Reading a nanobody interface through its mutations

The starting design is a 124-residue nanobody modelled against a Burkholderia ubonensis protein that contains a ribosomal protein L7/L12 C-terminal domain. Every structure and outcome here is a model's prediction, and none has been tested experimentally.

Target sequence: MRALRRYTDCFNHNRTQIMEKMTSEQRRARILELQTELNRLRAEELIELGTEVDYKLVMSECRELVQKGDRVKAVNHYRLKTGSGLREAYDVMQQFA

Starting nanobody: QVQLQESGGGLVQTGGSLRLSCKASGRIFNRLSMAWSRQAPGKQREFVASIDIFGVGTYYSGSVKGRFTVSRDNAKETVYLQMNDLKPEDSAVYYCAAILPGRSSFSLSAVAYWGRGTQVTVSS

Backbone model:
Amino acid sequence: MRALRRYTDCFNHNRTQIMEKMTSEQRRARILELQTELNRLRAEELIELGTEVDYKLVMSECRELVQKGDRVKAVNHYRLKTGSGLREAYDVMQQFA
Amino acid sequence: QVQLQESGGGLVQTGGSLRLSCKASGRIFNRLSMAWSRQAPGKQREFVASIDIFGVGTYYSGSVKGRFTVSRDNAKETVYLQMNDLKPEDSAVYYCAAILPGRSSFSLSAVAYWGRGTQVTVSS
């Protein structure tokens, strides 16, 4: 009946010591490591979808939107269809005349 | 199963050139943006360059812009970093990375896969 409390106390003590000794540099490095692990899991889900994006069609649709003067819609459309970041989508749309 | 393998590092004199390669395995090459980063001893890992899925958008850190060129060869599933006018401060381990779509292509926080790195050393 008392062994569980001893395990809980041990875990809490060790966790507290680790957190209290972590430098700012160590904390930032740990955050990046965890972000990479999360991104890896997200990438595995994306790859399992198995669906290829028709980039030629998406680019044609985006070009039409830019030519109509609706660059914001083109950026959003590209992001929704490709999963790209905002900066990437913006730069791709800048290449349309 | 996803692996990124860098090659092409080495020792080069100031003002010289090197071309790094990164071969991607698995099913990631046409699904993810590709990037290069570097880390010198005692420094934080920093972004160098990235290239989007189609090779249309390329991005560079200010310290390498105009000297380095990122490119990709879809047939070989390989991304390259051409490094010209090398300086001693370019000495580092260079890492290839695959970046999630829907994230900033210049942010290391969006990296899903890292390569093992290749050493570049620029002598005076």

Residues are numbered sequentially along each chain, not by an antibody scheme. The nanobody sits on a largely helical surface. Its CDR3 lies against the target's Asn39, Arg40, Arg42, Ala43 and Leu46, with backbone hydrogen bonds to Asn39 and Gly83. CDR2 covers the target's Tyr55, Met59 and the stretch from Glu88 to Gln95, while CDR1 touches Ile47. Each step mutates the incumbent, the best design so far, and is compared with it.

Step 1. Is binding enhanced by mutating arginine 103 to glycine, serine 105 to leucine and serine 109 to alanine?

Prediction: No, it is essentially unaltered, and the incumbent stays. In CDR3, Arg103 lies near the target's like-charged Arg42, Ser105 has no steady partner, and Ser109 bonds through its backbone to the target's Asn39. Removing a repulsion might be expected to help, but the variant has no reliable pose to show what happens.

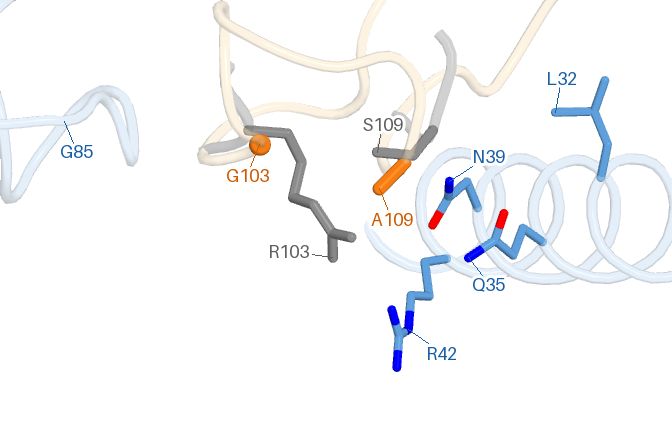
Serine 109 to alanine and arginine 103 to glycine near target Asn39 and Arg42, with old side chains gray, new ones orange and target residues blue. In every panel, a dashed line is a polar contact in that particular model; a bond that most other predictions lack is treated as absent in the text.

Step 2. True or false: mutating isoleucine 28 to phenylalanine and tyrosine 113 to arginine changes binding very little.

Prediction: False; binding deteriorates, and both are dropped. Ile28 in CDR1 rests on the target's Ile47, and Tyr113 in CDR3 on its Arg40 and Ala43. An arginine beside Arg40 could be repelled, but the new pose is uncertain and either mutation may be responsible.

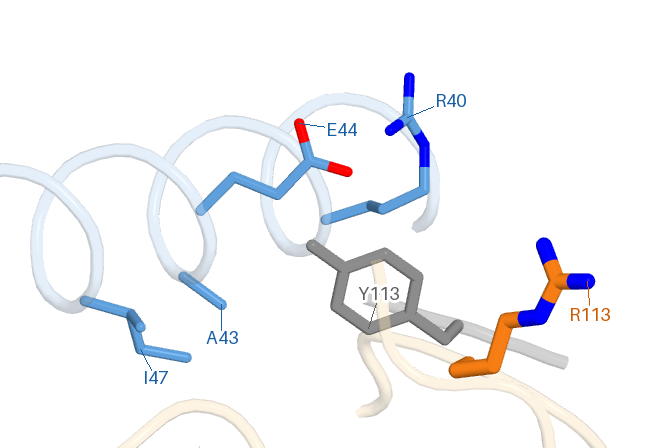
Tyrosine 113 to arginine, with target Arg40, Ala43, Glu44 and Ile47.

Step 3. What is the impact on binding strength of isoleucine 28 to tryptophan with valine 111 to asparagine?

Prediction: Binding strength decreases, so the incumbent stays. Tryptophan is far bulkier than the isoleucine touching the target's Ile47, and asparagine puts a polar group at a CDR3 position whose backbone bonds to the target's Asn39. Both aromatics tried at position 28 accompany a loss, perhaps through crowding, but neither is tested alone or yields a dependable pose.

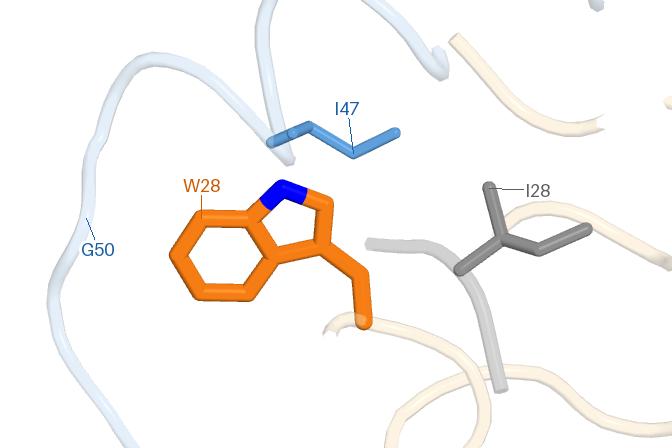
Isoleucine 28 to tryptophan, laid onto the earlier design's pose, with target Ile47 and Gly50.

Step 4. Is the valine 111 to isoleucine variant worse at binding than the incumbent?

Prediction: Yes, worse, and it is set aside. Val111 reaches the target's Asn39 through its backbone, which isoleucine could do equally well. The variant cannot be placed with confidence, and the contacts do not explain the loss.

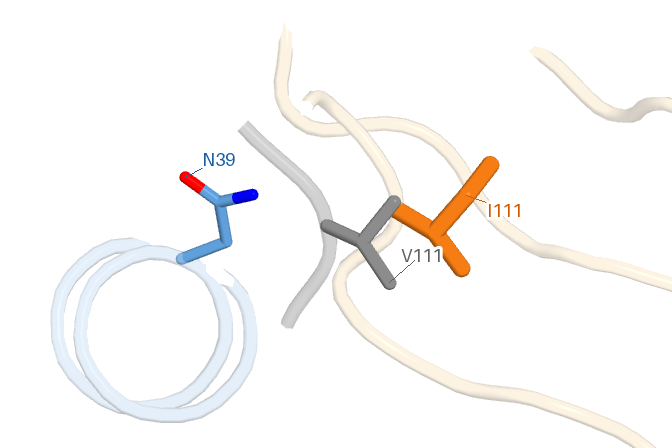
Valine 111 to isoleucine, beside target Asn39.

Step 5. Is binding enhanced by valine 111 to threonine?

Prediction: No, it is essentially unaltered, and valine stays. Threonine has nearly the same branched shape, with a hydroxyl replacing a methyl group. That may be why it is tolerated, although the pose is too uncertain to confirm the bond to the target's Asn39.

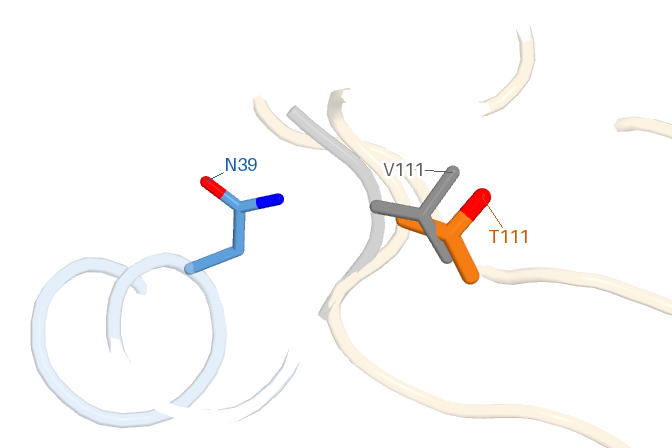
Valine 111 to threonine, beside target Asn39.

Step 6. True or false: tyrosine 59 to arginine with tyrosine 113 to glutamine changes binding very little.

Prediction: False; binding deteriorates, and neither is kept. Tyr59 in CDR2 packs against the target's Glu88 and Asp91, hydrogen bonding to the backbone of the former and to the latter. Arginine might seem suited to these acids, but this variant gives up two contacting rings and has no trustworthy pose. Both variants lacking Tyr113 fare worse, which hints that its ring is useful.

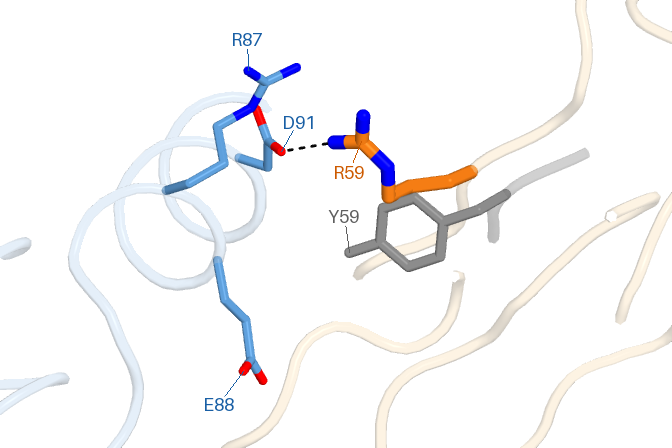
Tyrosine 59 to arginine, with target Arg87, Glu88 and Asp91.

Step 7. How do tyrosine 59 to glutamine and glycine 102 to serine affect binding strength?

Prediction: Binding strength is about the same, and the incumbent stays. Position 59 lets go of the target's Glu88 and Asp91, and position 102 in CDR3 loses its backbone bond to Gly83. The pose shifts, bringing binder Leu32 onto target Ala43 and ending the like-charge encounters of binder Asp52 with Glu88 and binder Arg103 with Arg42. Relief from repulsion may offset the lost bonds.

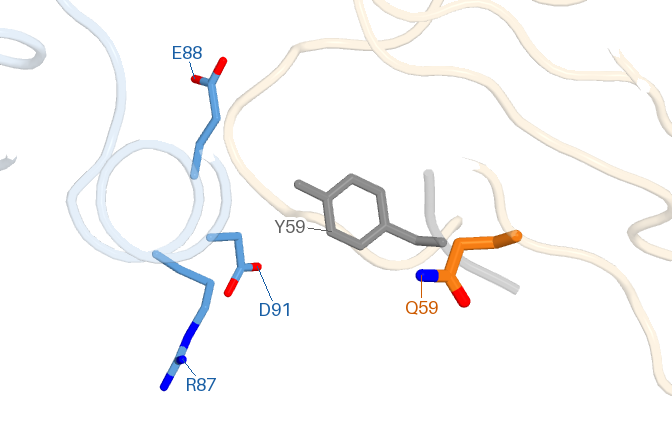
Tyrosine 59 to glutamine, with target Arg87, Glu88 and Asp91.

Step 8. Is the variant with aspartate 52 to asparagine and phenylalanine 54 to proline worse at binding than the incumbent?

Prediction: No, it is better, and becomes the incumbent. In CDR2, Asp52 holds a negative charge against the target's Glu88, whereas the neutral, similarly sized asparagine hydrogen bonds to it. Pro54 keeps phenylalanine's contact with the target's Tyr55 but not Met59, and binder Arg31 now meets target Glu52. Trading repulsion for a hydrogen bond is a plausible gain, though proline may contribute too.

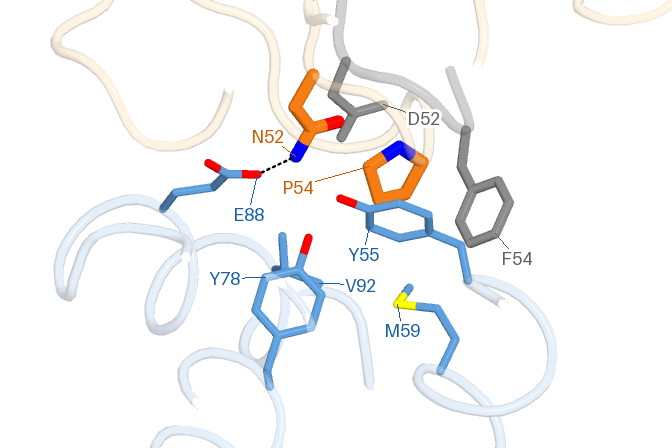
Phenylalanine 54 to proline and aspartate 52 to asparagine, with target Tyr55, Met59 and Glu88.

Step 9. Is binding enhanced by leucine 100 to tyrosine with glycine 102 to leucine?

Prediction: No, it is diminished, and both are discarded. Tyr100 covers the same target residues as leucine: Asn39, Arg42 and Ala43. Gly102 only grazes the target's Gly83 loop in this incumbent, while Leu102 reaches its Tyr55. Binder Ser104 gains target Asp91, but binder Arg31, Val56 and Pro101 lose Glu52, Gln95 and Leu46, respectively. The added bulk may disturb how the loops sit.

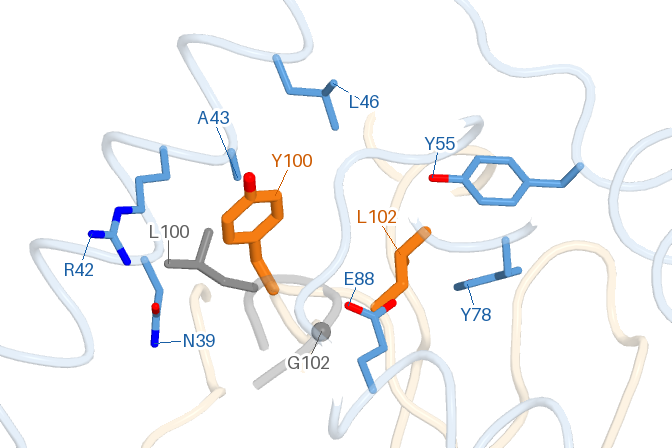
Leucine 100 to tyrosine and glycine 102 to leucine, with target Asn39, Arg42, Ala43 and Tyr55.

Step 10. True or false: valine 56 to isoleucine, tyrosine 59 to phenylalanine and serine 109 to glycine together change binding very little.

Prediction: True, and the incumbent stays. Ile56 in CDR2 keeps the target's Met59 and exchanges Val92 and Gln95 for Phe96. Phe59, lacking a hydroxyl, packs against the target's Asp91 instead of hydrogen bonding to it. Gly109 preserves the bond to the target's Asn39, which needs only backbone atoms.

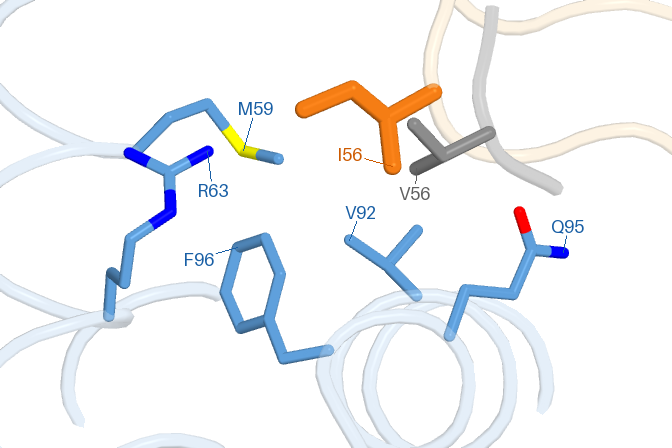
Valine 56 to isoleucine, with target Met59, Val92, Gln95 and Phe96.

Step 11. What is the impact of serine 105 to leucine on binding strength?

Prediction: Binding strength increases, and Leu105 is carried forward. Serine makes no lasting contact, but leucine lies against the target's Glu88, probably using the nonpolar stem of that side chain. In the binder's framework, Gln44 also gains a hydrogen bond to target Arg28, and Trp114 meets target Leu32. The same mutation brought no net predicted gain in step 1, where both its companions and the incumbent differed.

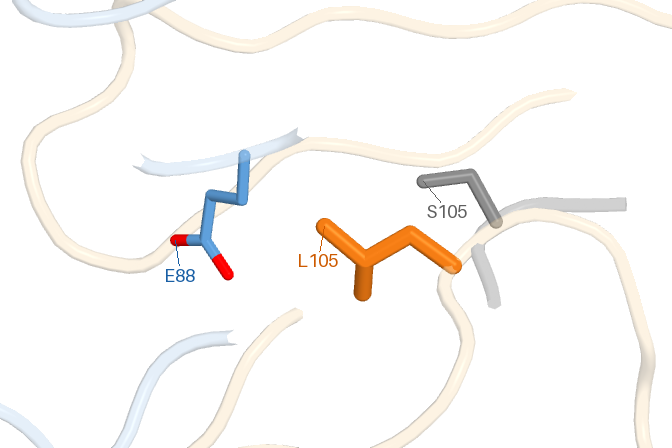
Serine 105 to leucine, beside target Glu88.

Step 12. Is the proline 54 to valine variant worse at binding than the incumbent?

Prediction: Yes, worse, so proline stays. Valine touches the target's Met59 as well as Tyr55, and binder Arg45 gains target Leu32. However, the hydrogen bonds from binder Asn52 to Glu88 and binder Tyr59 to Asp91 disappear. Proline's rigid backbone may hold CDR2 in a shape that supports those bonds, which appears to matter more than reaching Met59.

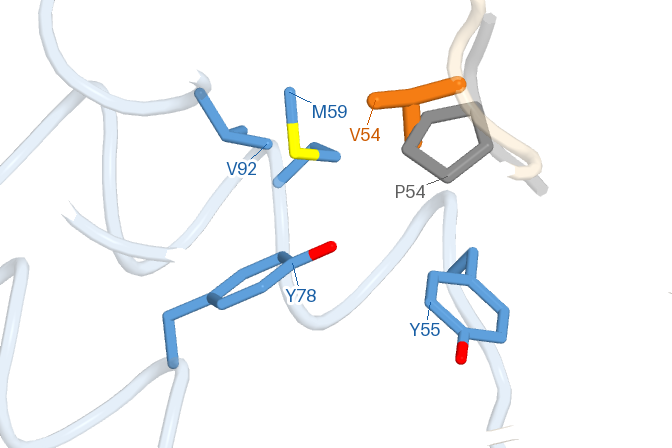
Proline 54 to valine, with target Tyr55, Met59, Tyr78 and Val92.

Step 13. Is binding enhanced by phenylalanine 106 to glutamine with alanine 112 to aspartate?

Prediction: No, it is greatly diminished, and both are dropped. In CDR3, Phe106 leans on the target's Arg87 and Ala112 sits against its Asn39. Replacing that small methyl group with a charged side chain could crowd the interface and bury a charge. The variant has no reliable pose, however, and the loss cannot be pinned on aspartate alone.

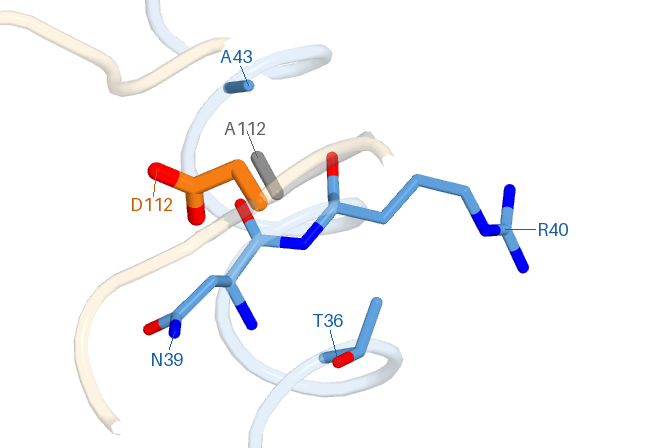
Alanine 112 to aspartate, laid onto the earlier design's pose, with target Thr36, Asn39, Arg40 and Ala43.

Step 14. True or false: glycine 57 to valine with serine 109 to leucine changes binding very little.

Prediction: False; binding improves, and both join the incumbent. Gly57 in CDR2 has no steady contact, whereas valine packs against the target's Asp91, Val92 and Gln95, plausibly filling unused space. Leu109 retains the backbone bond to the target's Asn39. Binder Arg31 gains a hydrogen bond to the backbone of target Gly50, while binder Gln44 loses its bond to Arg28 and binder Val56 leaves Gln95. The credit belongs to the pair.

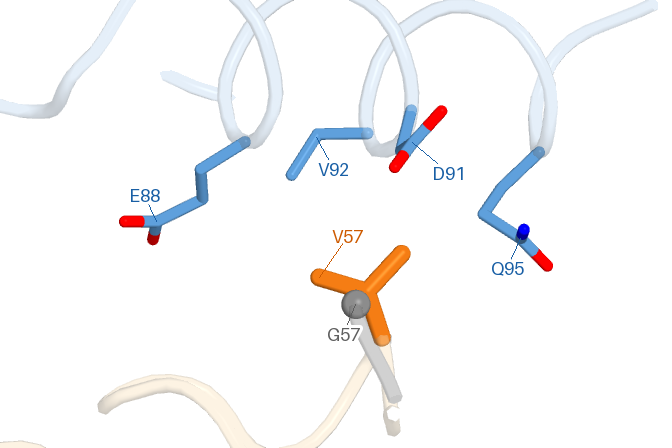
Glycine 57 to valine, with target Glu88, Asp91, Val92 and Gln95.

Step 15. How do asparagine 30 to arginine, phenylalanine 106 to threonine and valine 111 to isoleucine affect binding strength?

Prediction: Binding strength increases, and all three are kept. Asn30 in CDR1 lacks a steady partner, but arginine forms a salt bridge with the target's Glu52. Binder Arg27 gains another with target Glu44 and packs on Ile47, which binder Ile28 leaves. Thr106 only brushes the target's Arg87, now met by binder Tyr59, and Ile111 keeps the backbone bond to Asn39. Charge pairing is a likely reason, though no mutation is isolated. Ile111 was unfavorable alone in step 4, so it may be a passenger or depend on its surroundings.

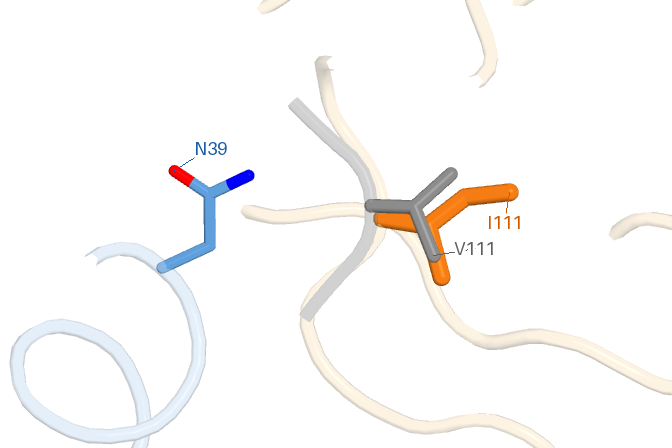
Valine 111 to isoleucine, beside target Asn39.

Step 16. Is the leucine 108 to tryptophan variant worse at binding than the incumbent?

Prediction: Yes, worse, and leucine stays. Leu108 in CDR3 just skims the target's Leu32, and tryptophan finds no stable contact. Binder Leu32 gains target Ala43, but binder Leu109 loses the target's Leu32 and Gln35, and binder Trp114 loses its hydrogen bond to Thr36. The large ring may unsettle its neighbors.

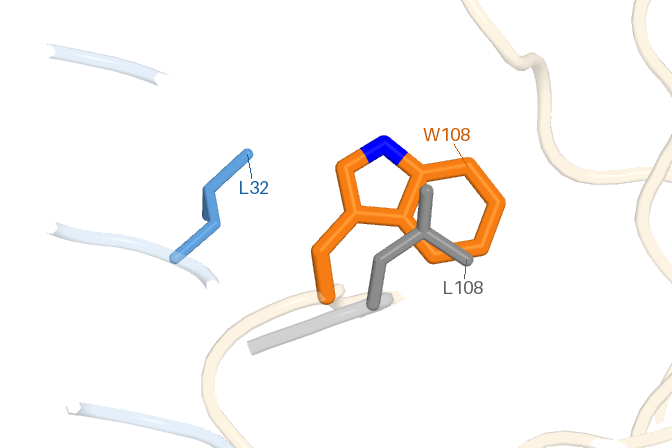
Leucine 108 to tryptophan, beside target Leu32.

The best design overall is the incumbent from step 15, carrying Arg30, Asn52, Pro54, Val57, Leu105, Thr106, Leu109 and Ile111. It is predicted to bind far better than the starting design, with a confidently modelled interface.

Final nanobody: QVQLQESGGGLVQTGGSLRLSCKASGRIFRRLSMAWSRQAPGKQREFVASINIPGVVTYYSGSVKGRFTVSRDNAKETVYLQMNDLKPEDSAVYYCAAILPGRSLTSLLAIAYWGRGTQVTVSS

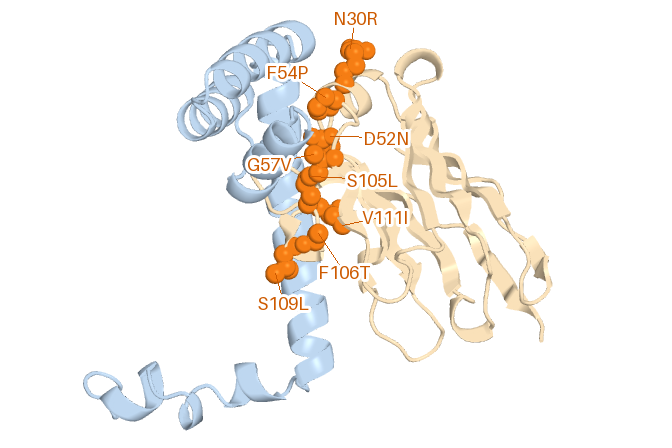
The whole final complex, with the target pale blue, the binder pale orange and side chains that differ from the start as orange spheres.

The predictions favor a binder that lays CDR3 along the target's Asn39 helix, with backbone hydrogen bonds from positions 109 and 111, leucine at 100, small Ala112 and aromatic Tyr113. Gly102 supplies a further backbone bond to the target's Gly83. Around the target's Glu88, they favor a neutral hydrogen bond donor at 52 and leucine at 105. Proline at 54 and compact nonpolar side chains at 56 and 57 suit the target's Tyr55, Met59 and Val92, while arginines at 27 and 30 complement its Glu44 and Glu52.

They argue against valine at 54 and tryptophan at 108. Less certainly, because these changes come in combinations, they suggest avoiding acids at 52 and 112, aromatics at 28, added bulk at 100 and 102 together, and replacement of Tyr113. Throughout, a new contact looks most useful when it leaves the neighboring packing and hydrogen bonds largely intact.